# Recognition of a BrnT family toxin by a nanobody

A phenylalanine on one strand of the target met the starting nanobody in two ways, offering its ring for packing and its backbone for hydrogen bonding. Around it lay other aromatic and aliphatic side chains, bordered by acidic loops. The target was a BrnT family toxin from Coraliomargarita sinensis, and the sequence used may be one domain of it.

Target: MYGDYEWHEPKNTLNRKKHGIDFREAVSVFDDERVMFFHDEKHSTTEDRFYAVGRMANGEIITVRFTMRERVRIFGANKVRKHRKYYEGETAY

Starting nanobody: QVQLQESGGGLVQAGGSLRLSCAVSGITVSRAMLYWYRQAPGKQRELVAIIFLDGTIYYADSAKGRFTISRDNTKNTVYLQMDNLKPEDTAVYYCNAFRGGRSYWGQGTQVTVSS

Backbone model:
């Protein structure tokens, strides 16, 4: 548990190994004034799933995957080239 | 001190309308993720609608076309307009906000839809 975020710690460990991103750092995208939010309709079966595209405190643009429970439950965080393009297109002049 | 206070619930006939209000203090609604949940007796909480930080709005399938979430930044208030109400909409409705890594919940307001 980290503030009012939550996650399954083995999933965080796996995410660090596969993507080099710790969920504790990933949740900083929710503090990004330019964060973008999307509904993941394809993977929303028994529970609505969403993702946020934003800039972490370290400056990298990432996708954070979450569900809405009593806390915001994080289940994935990684870089997605298509999502970064969305983010950069919105911020580009 | 963050507080959320729901109002506008009550008893209404099927096909009728209600507008729920959520007065927010301690945080600014324009800078929070805002949402409504509902919970019917014996059932789990169900997400109804969200306004995300970027202003994007999501509606659950049960609410699409009938419910409208909105906010009034001047009054620091969140609304849920509910039209064409059905008995299955009977539940306690909770206003919620998420900001700065913190979740805030209201006490809930009862909505009862008679057939």
């Amino acid at each position: 548990m980290y503030g009012d975020y939550e996650w399954h710690e083995p999933k965080n460990t796996l995410n660090r190994k596969k993507h080099g991103i710790d969920f504790r750092e990933a949740v900083s995208v929710f503090d990004d004034e330019r964060v973008m939010f999307f509904h993941d309709e394809k993977h929303s079966t028994t529970e609505d799933r969403f993702y946020a595209v934003g800039r972490m405190a370290n400056g990298e643009i990432i996708t954070v995957r979450f569900t809405m429970r009593e806390r915001v439950r994080i289940f994935g965080a990684n870089k997605v080239r298509k999502h970064r393009k969305y983010y950069e297109g919105e911020t580009a002049y | 001190q963050v507080q959320l206070q729901e109002s506008g619930g009550g008893l209404v006939q099927a096909g009728g309308s209600l507008r729920l209000s959520c007065a927010v203090s301690g945080i600014t609604v324009s800078r929070a993720m805002l949402y409504w949940y509902r919970q019917a007796p014996g059932k789990q909480r169900e997400l109804v609608a969200i306004i995300f930080l970027d202003g994007t709005i999501y509606y659950a399938d049960s609410a699409k076309g009938r419910f409208t979430i909105s906010r009034d930044n001047t009054k620091n208030t969140v609304y849920l307009q509910m039209d064409n109400l059905k008995p299955e909409d009977t539940a306690v409705y909770y206003c919620n906000a998420f900001r700065g890594g913190r979740s805030y919940w209201g006490q809930g307001t009862q909505v009862t839809v008679s057939s």

All structures and binding changes described here were computed, not measured. Residues are numbered sequentially along each chain, not by an antibody scheme.

That phenylalanine was target F37. The binder's CDR2 covered it and the nearby target F50, while CDR1 rested on target M68 and CDR3 reached target D4, Y5, E70 and V72. Each mutant was made from the current lead and compared with it, beginning with the starting nanobody.

## Y58->W/S103->K

This mutant was predicted to bind more tightly than the starting nanobody and became the current lead. In CDR2, tryptophan kept the tyrosine's packing against target H39, D48 and F50 but gave up its hydrogen bond to D48. In CDR3, lysine preserved the serine's contacts with target D4 and the E70 backbone, and added a salt bridge to E70.

In the binder's framework, L47 gained contact with target M68, Y37 lost its hydrogen bond to that residue's backbone, and W105 left target E70. A broader ring and a complementary charge were both plausible benefits, but this mutant could not separate them.

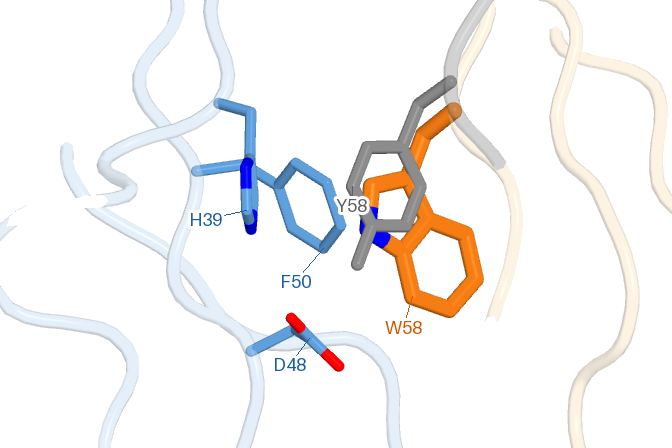
Y58->W beside target H39, D48 and F50, with the old side chain in gray, the new one in orange and target residues in blue. Here and below, any dashes link polar atoms that lie close in one sampled model; the text goes by what most predictions agree on, which may be fewer bonds.

## L53->I

The L53->I mutant engaged the target more strongly in the model, and the edit was carried forward. In the preceding lead, this CDR2 leucine had touched only target V35. Isoleucine reached both V35 and F37, restoring a contact present in the starting complex. Since the two side chains are isomers, the gain probably came from a shape better matched to this hydrophobic patch.

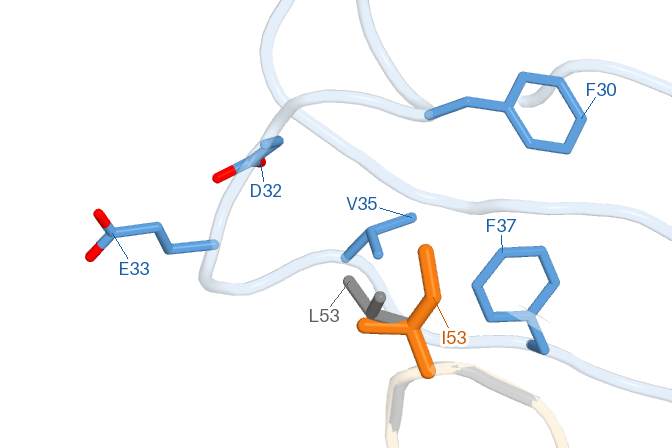
L53->I with target F30, D32, E33, V35 and F37.

## T56->V/G101->M

The prediction for this pair was strongly unfavorable, and it was dropped. Binder T56 in CDR2 had packed against target F37 and hydrogen-bonded to its backbone, whereas valine, lacking the hydroxyl, only grazed it. In CDR3, methionine traded the glycine's main-chain hydrogen bond with target D4 for packing against target Y2 and Y5.

Elsewhere, binder R31 gained a salt bridge to target E33, and the binder G100 backbone bonded to target Y5. These additions apparently failed to repay the lost bonds, though either edit could have been responsible.

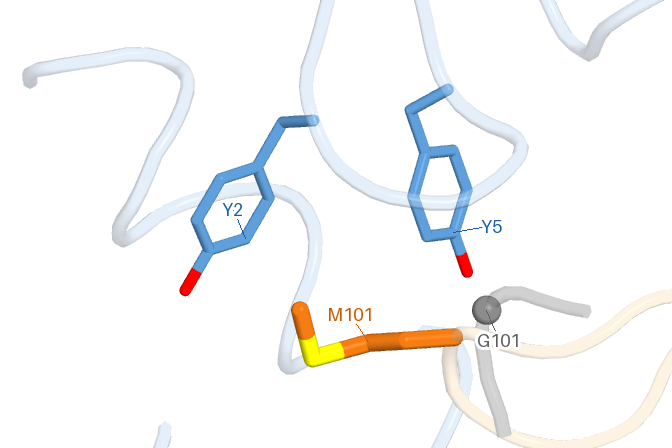
G101->M with target Y2 and Y5.

## F98->R

With F98->R, the modelled complex seemed far more loosely bound, so phenylalanine stayed. Its ring, in CDR3, had lain against target D4, Y5 and V72. Arginine formed a salt bridge with D4, touched target M68, R71 and V72, and bonded to the E70 backbone. However, it no longer met Y5, and binder K103 lost its backbone hydrogen bond to D4. Aromatic packing seemed to be worth more here than the new polar contacts, perhaps because a partly buried charge is costly to desolvate.

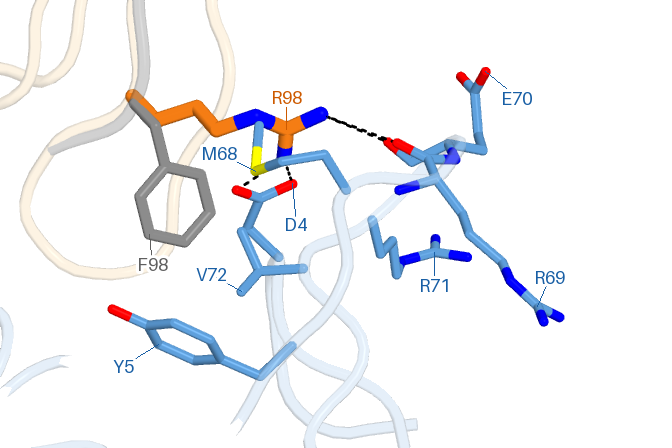
F98->R with target D4, Y5 and M68 through V72.

## D54->I

D54->I was predicted to bind much more weakly than the current lead and was discarded. The CDR2 aspartate had packed against target M36 and F37 and hydrogen-bonded to the F37 backbone. The mutant could not be placed reliably on the target, so its contacts were unknown. An isoleucine side chain cannot make that bond, which suggested the loss of a polar anchor.

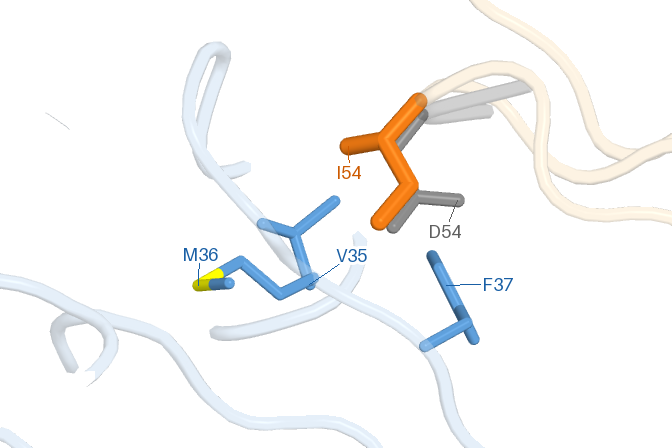
D54->I laid onto the earlier design's pose, near target V35, M36 and F37.

## Y35->I/F52->E

This mutant engaged the target far less strongly in the calculation and was not kept. Binder Y35 in CDR1 had touched target M68, and binder F52 in CDR2 had nestled among target F37, F50 and F66. No dependable arrangement emerged for the mutant. A carboxylate would be a poor partner for that aromatic cluster, but neither edit was tested alone.

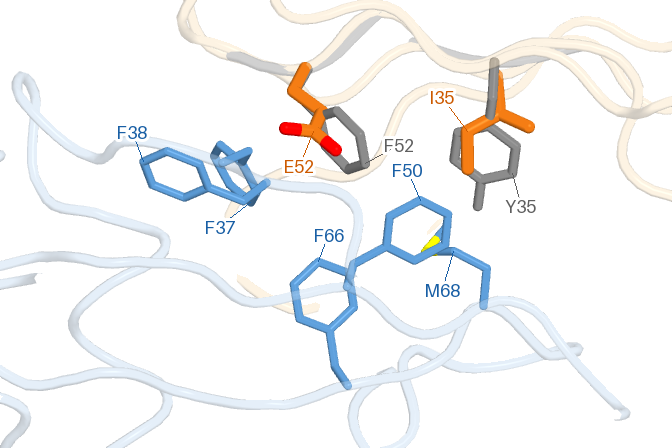
Y35->I/F52->E laid onto the earlier design's pose, with target F37, F38, F50, F66 and M68.

## I50->F

The computed effect of I50->F was strongly unfavorable, and isoleucine was retained. This CDR2 residue had packed against the target's F50, and its replacement left the binding geometry uncertain. Although two phenylalanines can pack well together, the space here may have been too tight for a larger, rigid ring.

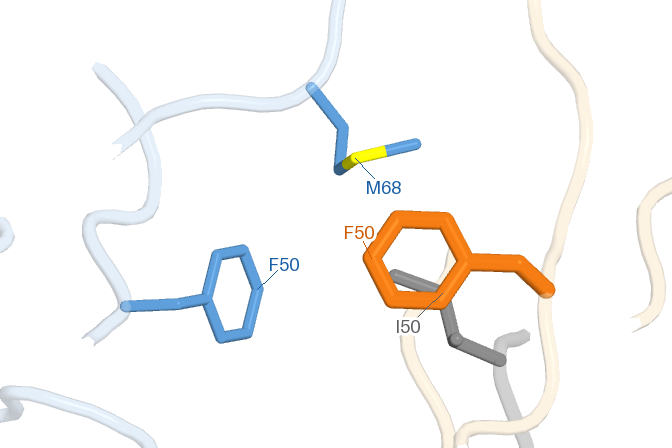
Binder I50->F with target F50 and M68.

## I50->F/D54->F

With both phenylalanines, the predicted complex seemed much looser than that of the current lead, which stood. The edits replaced the isoleucine resting on target F50 and the aspartate bonded to the target F37 backbone, and no trustworthy pose resulted. Since I50->F had fared badly alone, the pair said little about D54->F itself.

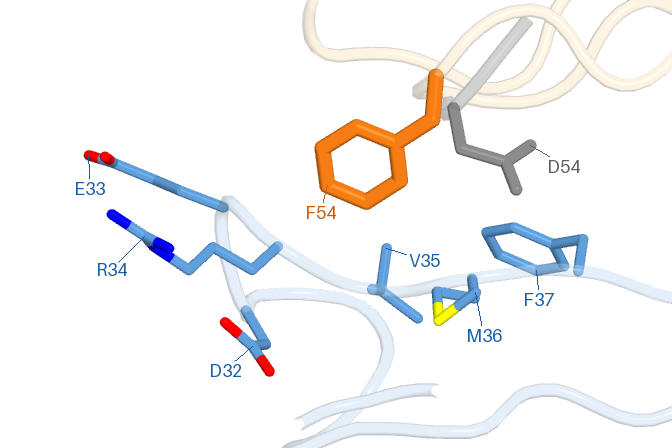
D54->F laid onto the earlier design's pose, beside target D32 through F37.

## W58->Y

This reversion was expected to bind far more loosely than the current lead, so tryptophan stayed. Tyrosine touched the same target residues, H39, D48 and F50, and even recovered the hydrogen bond to D48. The contacts alone therefore did not explain the loss, although the larger indole may have covered the surface better. Tested in isolation, this position supported a role for tryptophan in the earlier gain from Y58->W/S103->K.

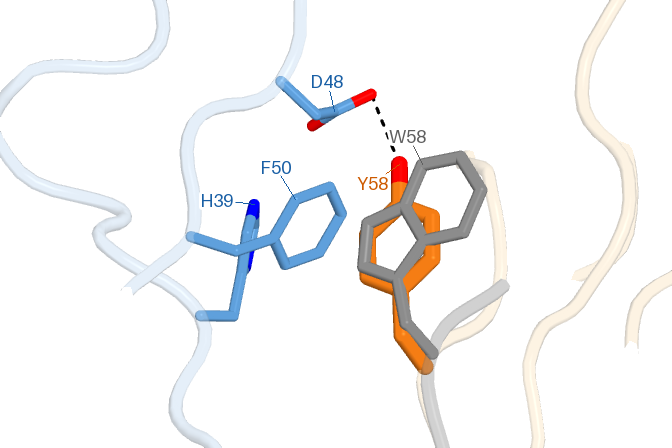
W58->Y with target H39, D48 and F50.

## Y35->K

The Y35->K mutant was modelled as engaging the target much less strongly and was set aside. Tyrosine had rested on target M68, but the lysine mutant had no well-defined placement. A charged amine probably suited the nonpolar methionine surface poorly.

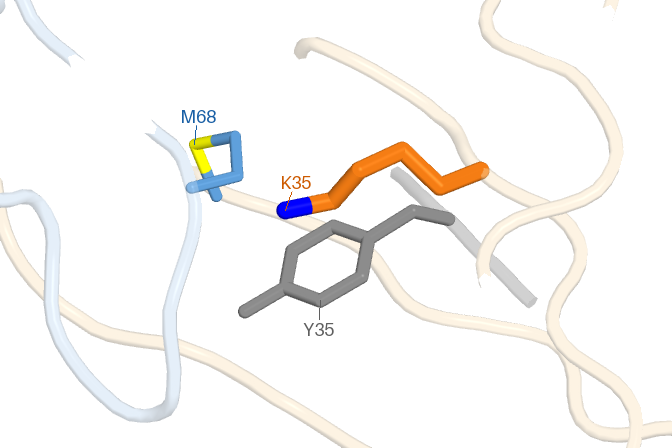
Y35->K with target M68.

## T56->I

T56->I was strongly unfavorable in the prediction, and threonine remained. Like valine before it, isoleucine lost the hydrogen bond to the target F37 backbone and scarcely reached that residue. Both replacements share threonine's branching but lack its hydroxyl, so this single edit pointed to the hydroxyl as the useful feature.

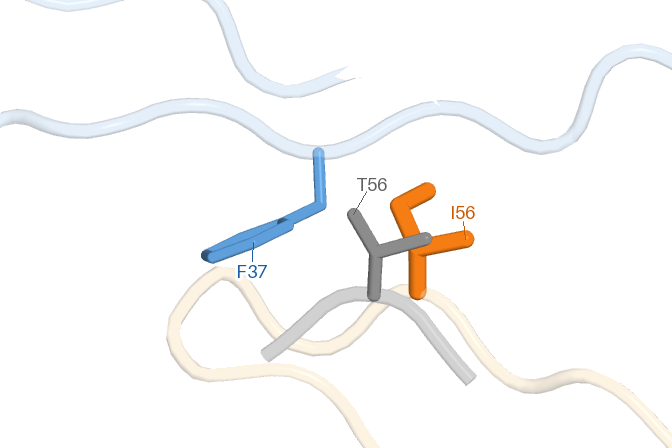
T56->I with target F37.

## M33->Y/W58->K

With this pair, the computed complex seemed far more loosely bound, and neither edit was kept. Binder M33 in CDR1 had touched target M68, while binder W58 had covered target H39, D48 and F50. The mutant's contacts could not be assigned with confidence. Crowding by the tyrosine, loss of the indole surface, or both could have accounted for the result.

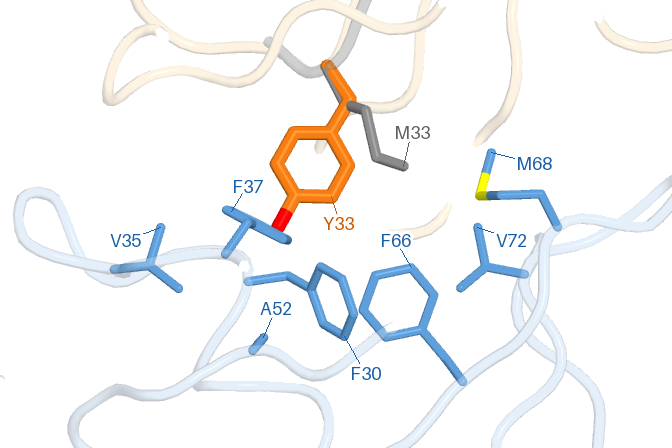
M33->Y laid onto the earlier design's pose, among target residues including F30, F37, F66 and M68.

## F98->M

F98->M was predicted to bind more loosely than the current lead and was dropped, though the loss was smaller than with arginine. Methionine kept the packing against target D4 and V72 but lost Y5, and a new salt bridge from binder R31 to target E33 did not compensate. Both replacements of binder F98 had thus given up target Y5, suggesting that contact between the rings mattered.

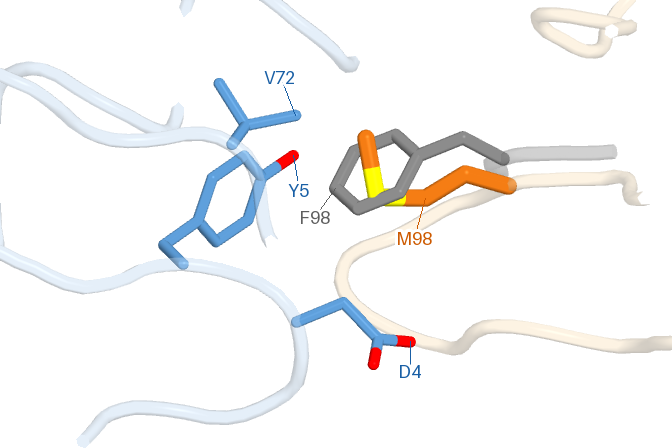
F98->M with target D4, Y5 and V72.

## K103->R

The K103->R mutant engaged the target far less strongly in the model, so lysine was retained. In the current lead, it had packed against target D4 and hydrogen-bonded to D4 and the E70 backbone. Arginine preserved the charge, yet yielded no reliable pose from which to explain the loss. Its broader guanidinium group may have fitted poorly between these target loops.

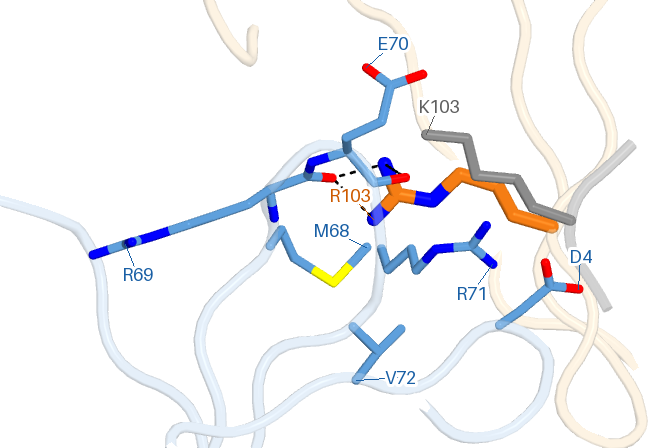
K103->R with target D4 and M68 through V72.

## F52->Y/D54->S

The predicted effect of these CDR2 edits was strongly unfavorable, and the current lead was unchanged. Tyrosine added a hydroxyl to the ring that had lain among target F37, F50 and F66, and serine shortened the side chain that had bonded to the F37 backbone. Either could have disturbed the fit, but the mutant's placement was uncertain and the two effects could not be separated.

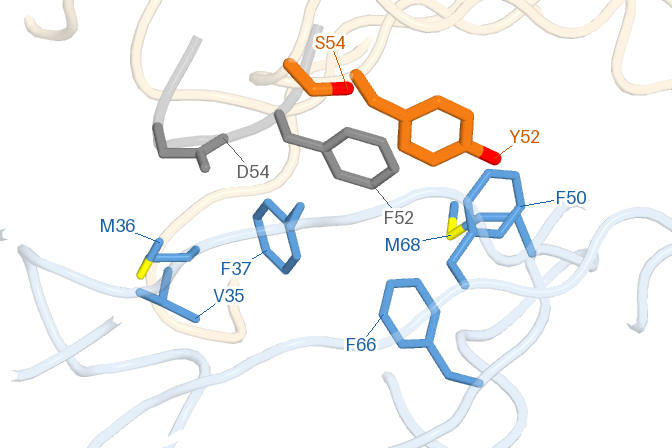
F52->Y/D54->S with target V35, M36, F37, F50, F66 and M68.

## Y35->L

With Y35->L, the modelled complex seemed more tightly bound, and this mutant became the current lead. Leucine packed against target M68, as tyrosine had. Nearby, binder K103 gained packing against target E70 and R71, while binder F98 lost its contact with target D4. A smaller side chain that, unlike lysine, remained nonpolar may have let CDR3 settle more favorably while keeping M68 covered.

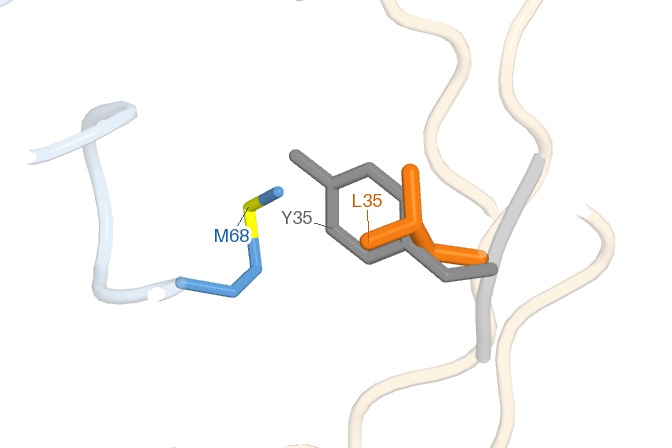
Y35->L with target M68.

## The final design

The best design overall carried Y35->L/L53->I/Y58->W/S103->K. It was predicted to bind far better than the starting nanobody, and its interface was modelled with confidence.

Final nanobody: QVQLQESGGGLVQAGGSLRLSCAVSGITVSRAMLLWYRQAPGKQRELVAIIFIDGTIWYADSAKGRFTISRDNTKNTVYLQMDNLKPEDTAVYYCNAFRGGRKYWGQGTQVTVSS

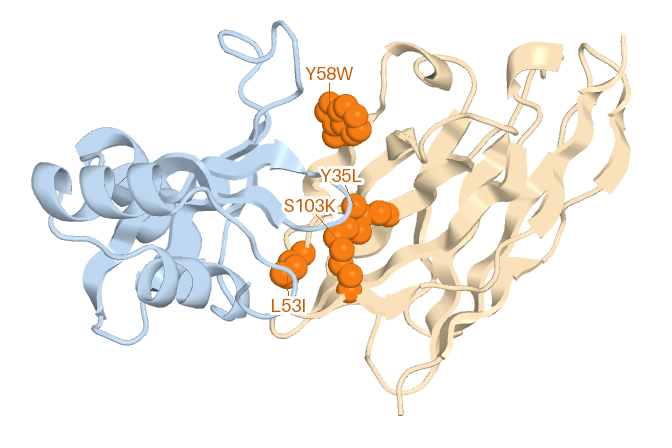
The whole final complex, with the target in pale blue, the binder in pale orange and the side chains that differ from the start as orange spheres.

## What this target wanted from a binder

The predictions favored closely fitted nonpolar side chains over the target's strands. In CDR2, these were I50 against target F50, F52 in the aromatic cluster, I53 against target V35 and F37, and W58 across target H39, D48 and F50. Binder M33 and L35 covered target M68, and binder F98 supplied a ring for target Y5 and V72.

Polar groups were favored where they met the target's backbone or acidic loops. Binder D54 and T56 had each bonded to the target F37 backbone, and neither tolerated the hydrophobic replacements tried. Binder G101 and K103 held target D4, and in the final model binder R31 and R45 formed salt bridges with target E33 and E70, respectively. The case for binder M33, F52 and G101 was less direct, because each was changed only alongside another residue.

The predictions argued against a positive charge at binder position 35 or 98, phenylalanine at 50, and even the conservative choices of tyrosine at 58 and arginine at 103. An added hydrogen bond or salt bridge was no assurance of a gain. They favored keeping the bonds to the target's backbone and refining the shape of the hydrophobic side chains around them.